Reading a minibinder's interface with an MmcQ/YjbR protein

The binder covers a largely helical face of an MmcQ/YjbR family DNA-binding protein from Pikeienuella, a surface where nonpolar side chains lie among acidic and basic ones. The binder has 71 residues and meets this face with two helices. All structures here are computed, and each reported effect rests on a model's assessment of the interface, with nothing measured.

Target, possibly one domain of the full protein: MTRGELDAICAALPGAHNVIQWGGASVWKVGGEKGKVFAIHSDWGGEGVVLKPTEMTREIWRDAPGVGLAPYLGRAGWIRIEAGAMAPDDLRALIEASHAINAAKLTKAKRREIGL

Starting binder: MSRRERRERELAQILASIAYLRHNIRVLRRIIRALEAAGSSRARIRRFRRLLREAKAQLAGWQAALRRNLQ

Folding the sequences together gives this model.
Amino acid sequence: MTRGELDAICAALPGAHNVIQWGGASVWKVGGEKGKVFAIHSDWGGEGVVLKPTEMTREIWRDAPGVGLAPYLGRAGWIRIEAGAMAPDDLRALIEASHAINAAKLTKAKRREIGL
Amino acid sequence: MSRRERRERELAQILASIAYLRHNIRVLRRIIRALEAAGSSRARIRRFRRLLREAKAQLAGWQAALRRNLQ
Repeated sequence: MTRGELDAICAALPGAHNVIQWGGASVWKVGGEKGKVFAIHSDWGGEGVVLKPTEMTREIWRDAPGVGLAPYLGRAGWIRIEAGAMAPDDLRALIEASHAINAAKLTKAKRREIGL
Repeated sequence: MSRRERRERELAQILASIAYLRHNIRVLRRIIRALEAAGSSRARIRRFRRLLREAKAQLAGWQAALRRNLQ
């Protein structure tokens, strides 16, 4: 999955907002500029996607090649998925789940604004 | 927020949970088939089978929540 394809998936999700930070990393938030991060696409240490899965999902993928603890965020349960390490449909499902988990953390007012 | 608005928001959450659990079940079945074909250790296969049972149980719970929401 290319960066452009990843960006298209993230951009289609309700309330998605993108900002470029940390030397070119594409940071996707739900709920606007001050919202919750649900996916990070970076070339830091090689091209990859960083997101926070459910505990069950993390256990499923724990030993998969190209999947590991995210730099800096690993203690909080974030994983990094190397480019090409995961089938596109599997990665889309993880991104959608991460977005839904983080959208649930928004205030009632913010959720109403984005239609959630 | 009205009762209808709460019900609609709850419905969206329920559907999202069902979708990701259905996907996890597909992934788990694929992993288990691959491990069995490779002759992997019984302990490793049992671990993924336990996760599959858990995913099915969680899915059943969300499906019950869906039925209640649609009443």

Each variant carries one or more replacements in the binder and is compared with the incumbent, the best design so far.

Q: Binder Ala16, on the first helix, grazes target Ala100, while Leu51, on the second, rests against target Glu59 and Ile60. Is A16V+L51I expected to enhance or reduce affinity?

A: It is expected to do neither, and the starting design stays. Both new side chains keep the old contacts, as suits conservative nonpolar replacements. Binder Tyr20 leaves target Thr54 for Ala100 and a hydrogen bond to the Glu96 backbone.

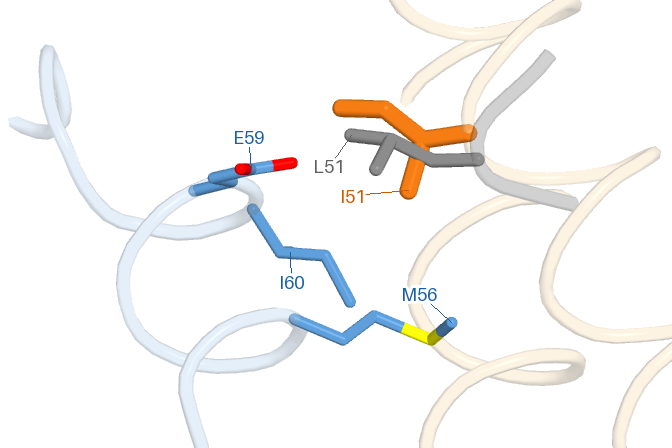
L51I beside target Met56, Glu59 and Ile60, with the old side chain gray, the new one orange and target residues blue. Dashes in these pictures mark polar contacts in a single prediction; the text counts only contacts that most of the models share.

Q: Binder Ala55, on the second helix, sits against target Met56. Would A55Q be worth keeping for predicted binding?

A: No, predicted binding declines sharply. The model cannot place this variant reliably on the target. A long, polar glutamine probably does not fit where a methyl group meets the methionine.

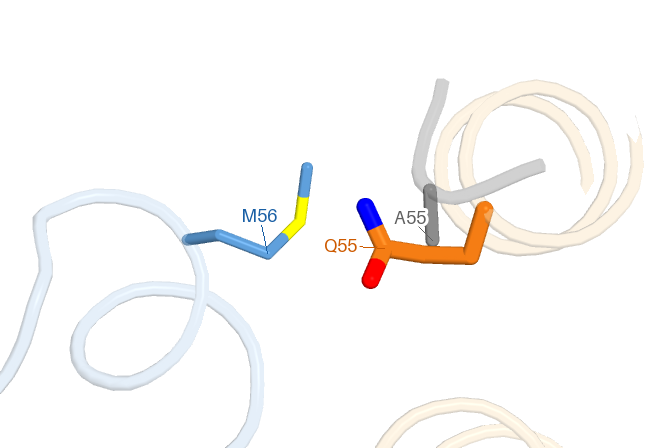
A55Q with target Met56.

Q: Binder Tyr20, on the first helix, leans on target Thr54. Would you expect Y20F to destabilise the complex?

A: No, its stability likely stays the same. The phenylalanine lies against target Ala97 instead, which suggests that the tyrosine hydroxyl contributes little.

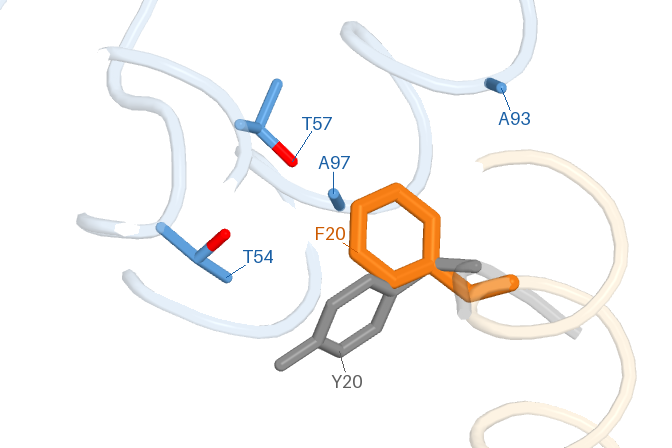
Y20F among target Thr54, Thr57, Ala93 and Ala97.

Q: On the second helix, binder Arg47 forms a salt bridge with target Glu59 and hydrogen-bonds to its backbone, though it also lies near the like charge of target Arg62. Binder Glu54 touches target Met56. Is R47L+E54N expected to enhance or reduce affinity?

A: It is expected to reduce it greatly. Neither new residue holds a lasting contact, and binder Leu51 slips off target Ile60, although binder Tyr20 gains a hydrogen bond to target Thr57. Losing the grip on Glu59 is a plausible cause, but the two replacements cannot be separated.

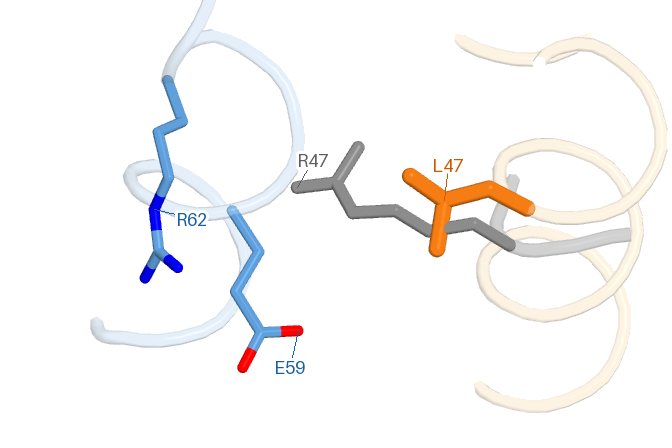
R47L with target Glu59 and Arg62.

Q: Binder His23, on the first helix, hydrogen-bonds to target Asp90 and lies against it and Ala93. Would H23E be worth keeping for predicted binding?

A: Not especially; predicted binding barely changes. The glutamate still touches Ala93 but puts a negative charge near Asp90. New contacts from binder Ala16, Tyr20 and Asn24 to target Ile101, Leu94 and Met56, respectively, may offset that cost.

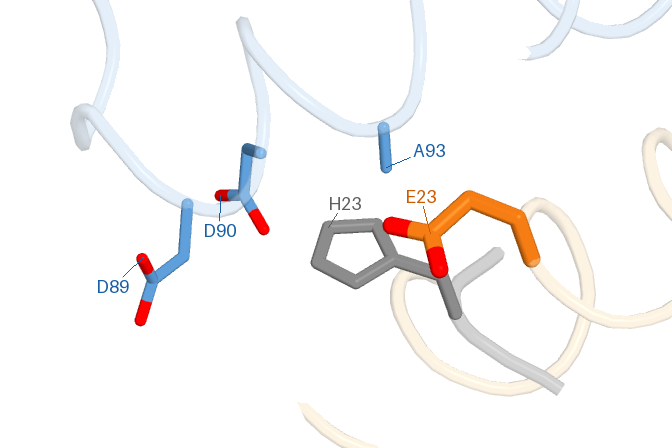
H23E near target Asp89, Asp90 and Ala93.

Q: Binder Arg30, on the first helix, makes a salt bridge with target Asp90, as Arg47 does with target Glu59. Would you expect R30Q+R47E to destabilise the complex?

A: Yes, it is likely destabilised severely, and no trustworthy binding arrangement emerges. The variant removes the positive partner of each acid and would place a negative charge by Glu59. That probably explains the loss, though each replacement's share is unknown.

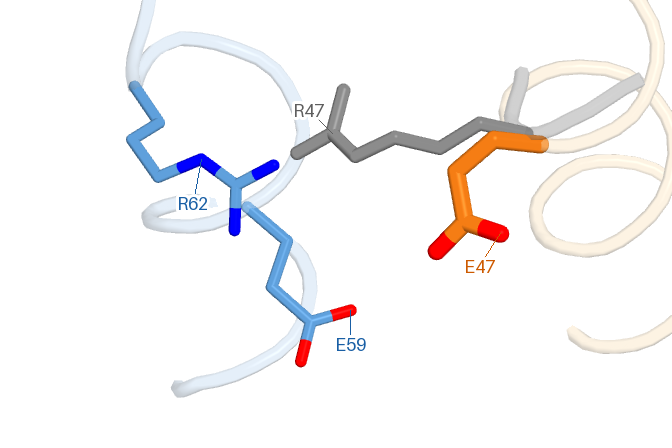
R47E with target Glu59 and Arg62.

Q: Binder Asn24, midway along the first helix, hydrogen-bonds to target Thr57 and touches Ile60. Is N24D expected to enhance or reduce affinity?

A: It is expected to enhance it, and this variant becomes the incumbent. Asp24 keeps the hydrogen bond and fits against target Met56, Thr57 and Ile60. Binder Ala16 gains contact with target Ile101 and binder Tyr20 with Thr57, while binder Leu51 loses Ile60. A carboxylate may accept the threonine's hydrogen bond better than an amide does, with almost no change in size.

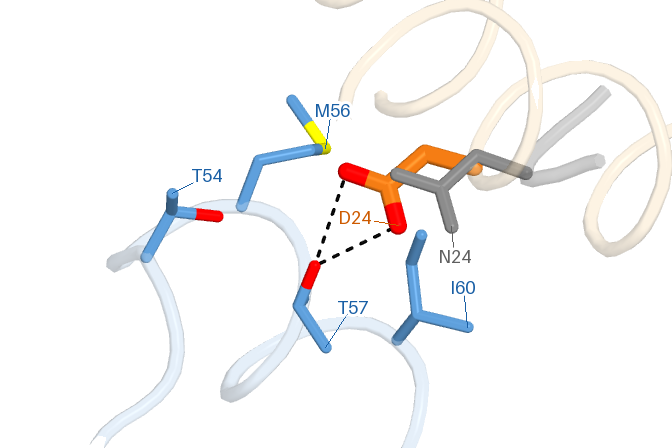
N24D among target Thr54, Met56, Thr57 and Ile60.

Q: One helical turn further on, binder Leu28 rests on target Ile60. Would L28H be worth keeping for predicted binding?

A: No, predicted binding falls steeply, and the model finds no dependable placement. A rigid, polar ring is probably hard to accommodate against the isoleucine.

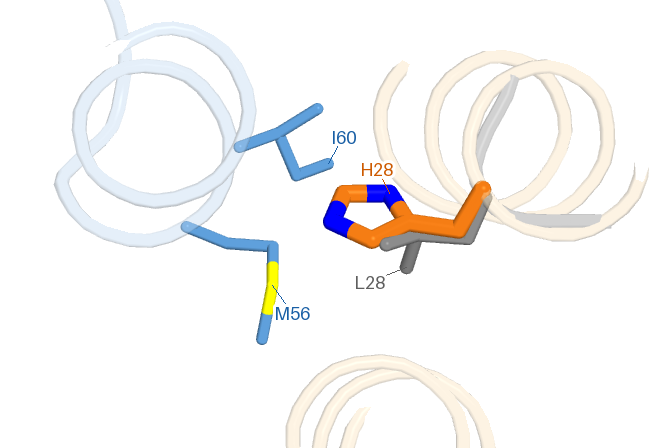
L28H, laid onto the earlier design's pose, with target Met56 and Ile60.

Q: In the incumbent, binder Arg9, early in the first helix, hydrogen-bonds to the backbone of target Lys105. Binder Tyr20 spreads across target Thr54, Thr57, Ala97 and Ile101. Would you expect R9I+Y20T to destabilise the complex?

A: No, it is likely stabilised, and both replacements join N24D in the new incumbent. Ile9 nestles against target Lys108, Arg111 and Arg112, with a backbone hydrogen bond to Arg111, while Thr20 touches only Ala97. Binder Met1 now meets target Lys108, binder Glu5 moves from Lys108 to a salt bridge with Arg112, and binder Ala12 loses target Ala104.

Isoleucine plausibly suits the hydrocarbon stems of these basic residues without adding positive charge, and the smaller threonine may let the helix settle differently. Neither replacement is tried alone, so the credit belongs to the pair.

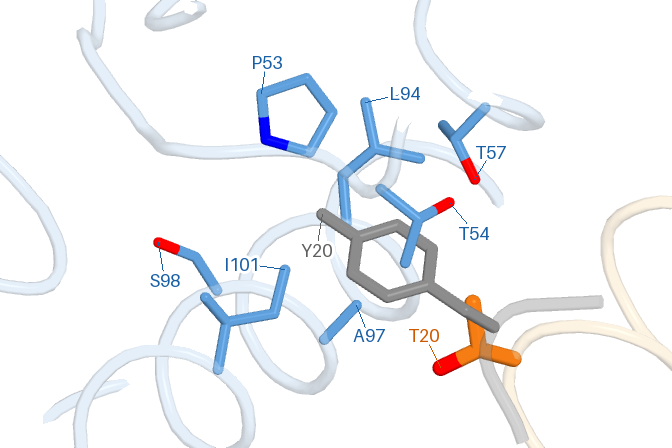
Y20T with surrounding target residues, including Thr54, Thr57, Ala97 and Ile101.

Q: On the first helix, binder Gln13 brushes target Ala104 and Arg111, and binder Ala16 just reaches target Ala100. Is Q13D+A16N expected to enhance or reduce affinity?

A: It is expected to do neither. Asp13 forms a salt bridge with Arg111, and Asn16 sits more fully on Ala100. Binder His23 gains contact with target Asp90, but binder Ala12 loses target Leu116, so gains and losses may cancel.

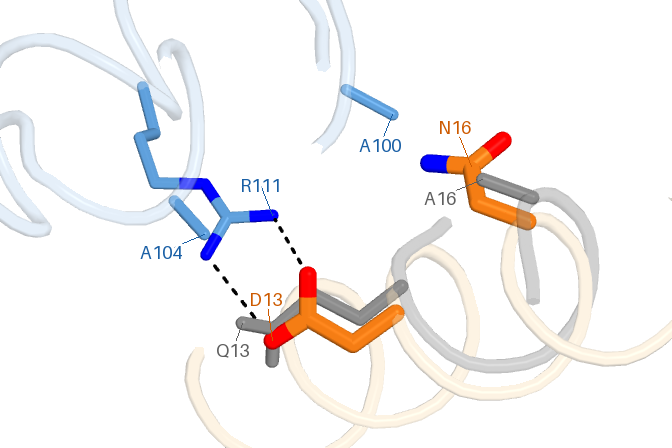
Q13D+A16N with target Ala100, Ala104 and Arg111.

Q: Binder Ala12, on the first helix, touches Leu116, the last residue of the target chain shown. Would A12R be worth keeping for predicted binding?

A: Not especially; predicted binding hardly moves. The arginine lies along target Gly115 and Leu116 and hydrogen-bonds to the Gly115 backbone. Holding a possibly mobile chain end may bring little reward.

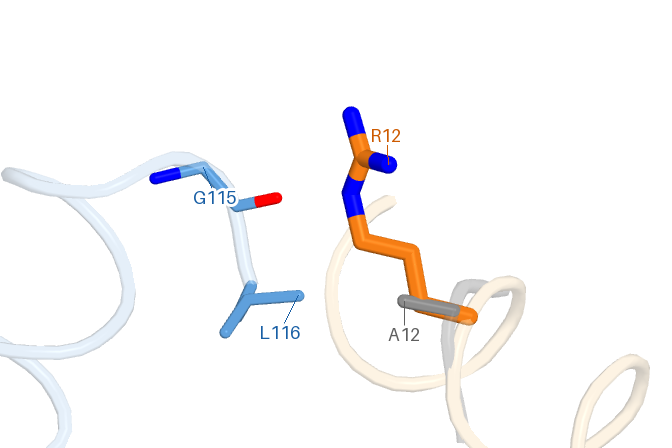
A12R beside target Gly115 and Leu116.

Q: Binder Leu28 still rests on target Ile60. Would you expect L28T to destabilise the complex?

A: No, stability likely remains about the same. Threonine only skims Ile60, and binder His23 gains contact with target Asp90. Since the full leucine contact seems dispensable, the trouble with histidine probably comes from its bulky polar ring.

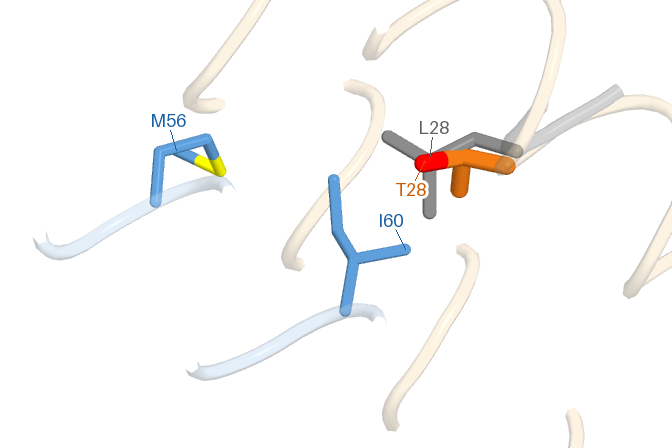
L28T with target Met56 and Ile60.

Q: Binder Leu28 lies on target Ile60, and Ile31, a turn later, lightly touches the same residue. Is L28K+I31K expected to enhance or reduce affinity?

A: It is expected to reduce it drastically, and the model cannot settle on a bound arrangement. Long, charged side chains are likely poor company for this nonpolar spot, though either lysine or both could be responsible.

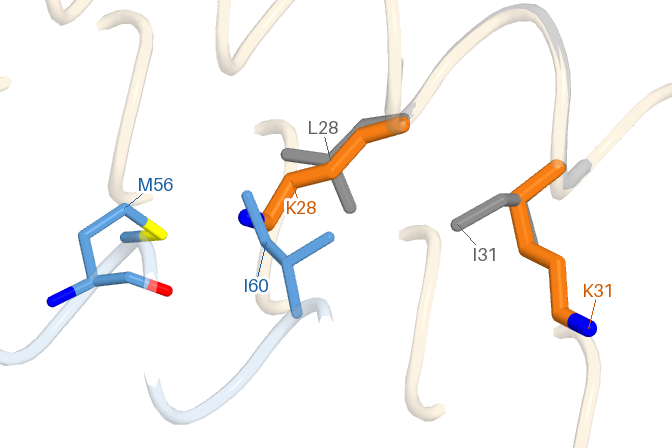
L28K+I31K, laid onto the earlier design's pose, with target Met56 and Ile60.

Q: Binder Ile31 makes only glancing contact with target Ile60. Would I31F be worth keeping for predicted binding?

A: Not especially; predicted binding is much the same. The ring lies against target Ile60 and Trp61, a reasonable chemical match. The contacts do not explain why this brings no gain.

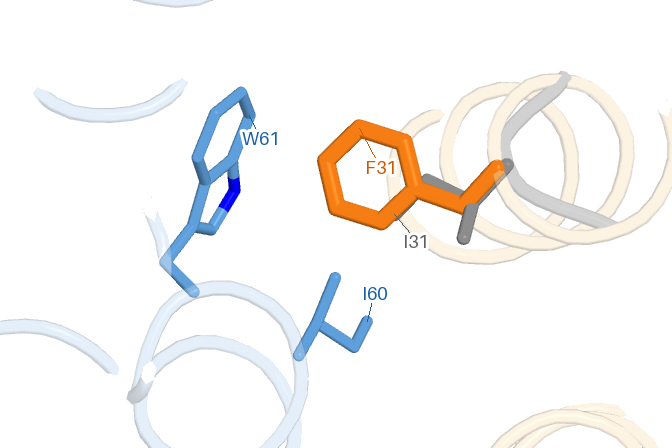
I31F against target Ile60 and Trp61.

Q: Binder Ala12 touches target Leu116, while Arg33, further along the first helix, has no lasting contact with the target. Would you expect A12R+R33E to destabilise the complex?

A: No, stability is likely unchanged. Arg12 again lies along target Gly115 and Leu116 with its hydrogen bond to the backbone, and Glu33 stays clear of the target. Binder His23 and Glu54 gain contact with target Asp90 and Met56, respectively. As A12R alone is also neutral, the charge at position 33 appears to matter little.

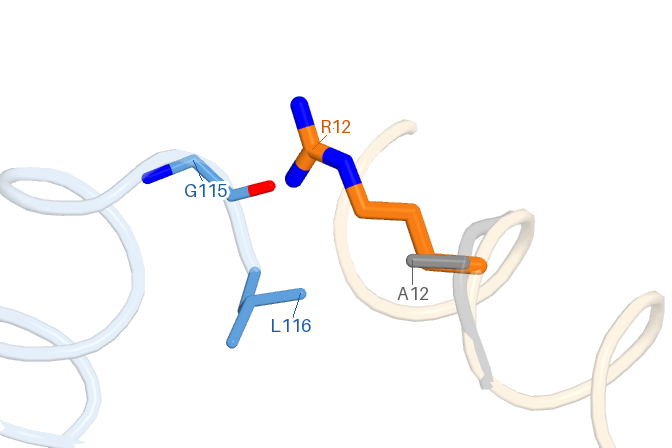
A12R with target Gly115 and Leu116.

Q: Binder Gln13 sits at the fringe of target Ala104 and Arg111. Is Q13D on its own expected to enhance or reduce affinity?

A: It is expected to do neither. The salt bridge with Arg111 returns, binder His23 again gains target Asp90, and binder Ala12 again loses target Leu116. The bridge may only repay that loss and the cost of shedding water. The match with Q13D+A16N suggests that Asn16 adds little.

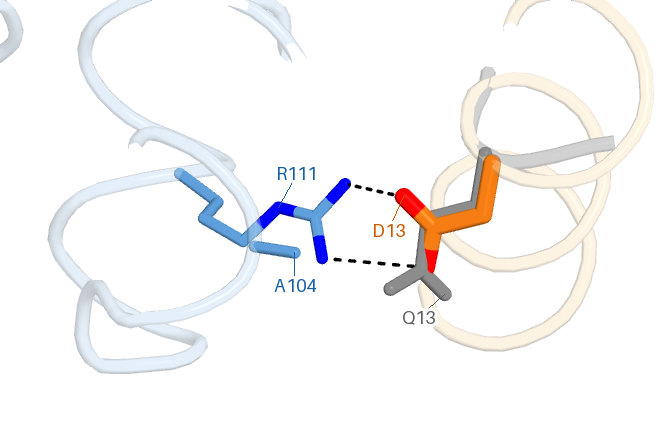
Q13D with target Ala104 and Arg111.

The best design overall carries R9I+Y20T+N24D. Its interface is modelled with confidence, and it is predicted to bind far better than the starting design.

Final binder: MSRRERREIELAQILASIATLRHDIRVLRRIIRALEAAGSSRARIRRFRRLLREAKAQLAGWQAALRRNLQ

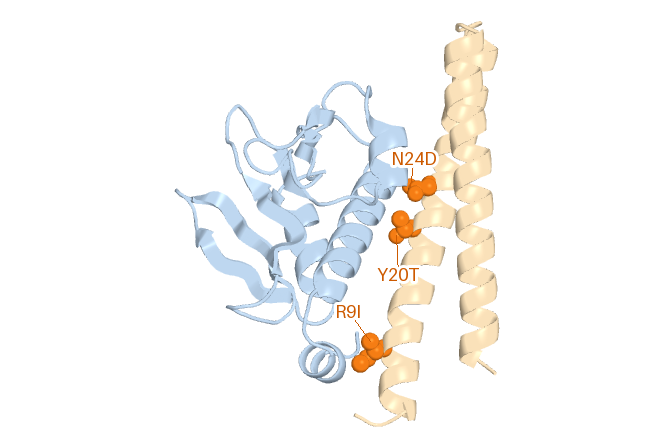
The whole final complex, with the target pale blue, the binder pale orange and the side chains that differ from the start as orange spheres.

What does this target want from a binder? Around target Met56, Thr57, Ile60 and Trp61, the predictions favor a close fit. Aspartate at binder position 24, hydrogen-bonded to Thr57, is the one improvement traced to a single replacement. Nonpolar Val27, Leu28, Leu51 and Ala55 of the binder cover the rest of this patch. Position 55 does well with small alanine, and position 28 accepts leucine or threonine. Avoid glutamine at 55, histidine at 28, and lysines at 28 and 31 together.

The predictions also favor keeping binder Arg47 opposite target Glu59 and Arg30 opposite Asp90, although the evidence comes only from paired replacements. Toward target Lys108, Arg111 and Arg112, they favor nonpolar isoleucine at binder position 9, combined with compact threonine at 20 over target Ala97 and accompanied by a salt bridge from binder Glu5 to Arg112. Binder positions 12, 13, 16, 23 and 33 tolerate the replacements tried, and added contacts at 12, 13, 16 or 31 bring no predicted gain.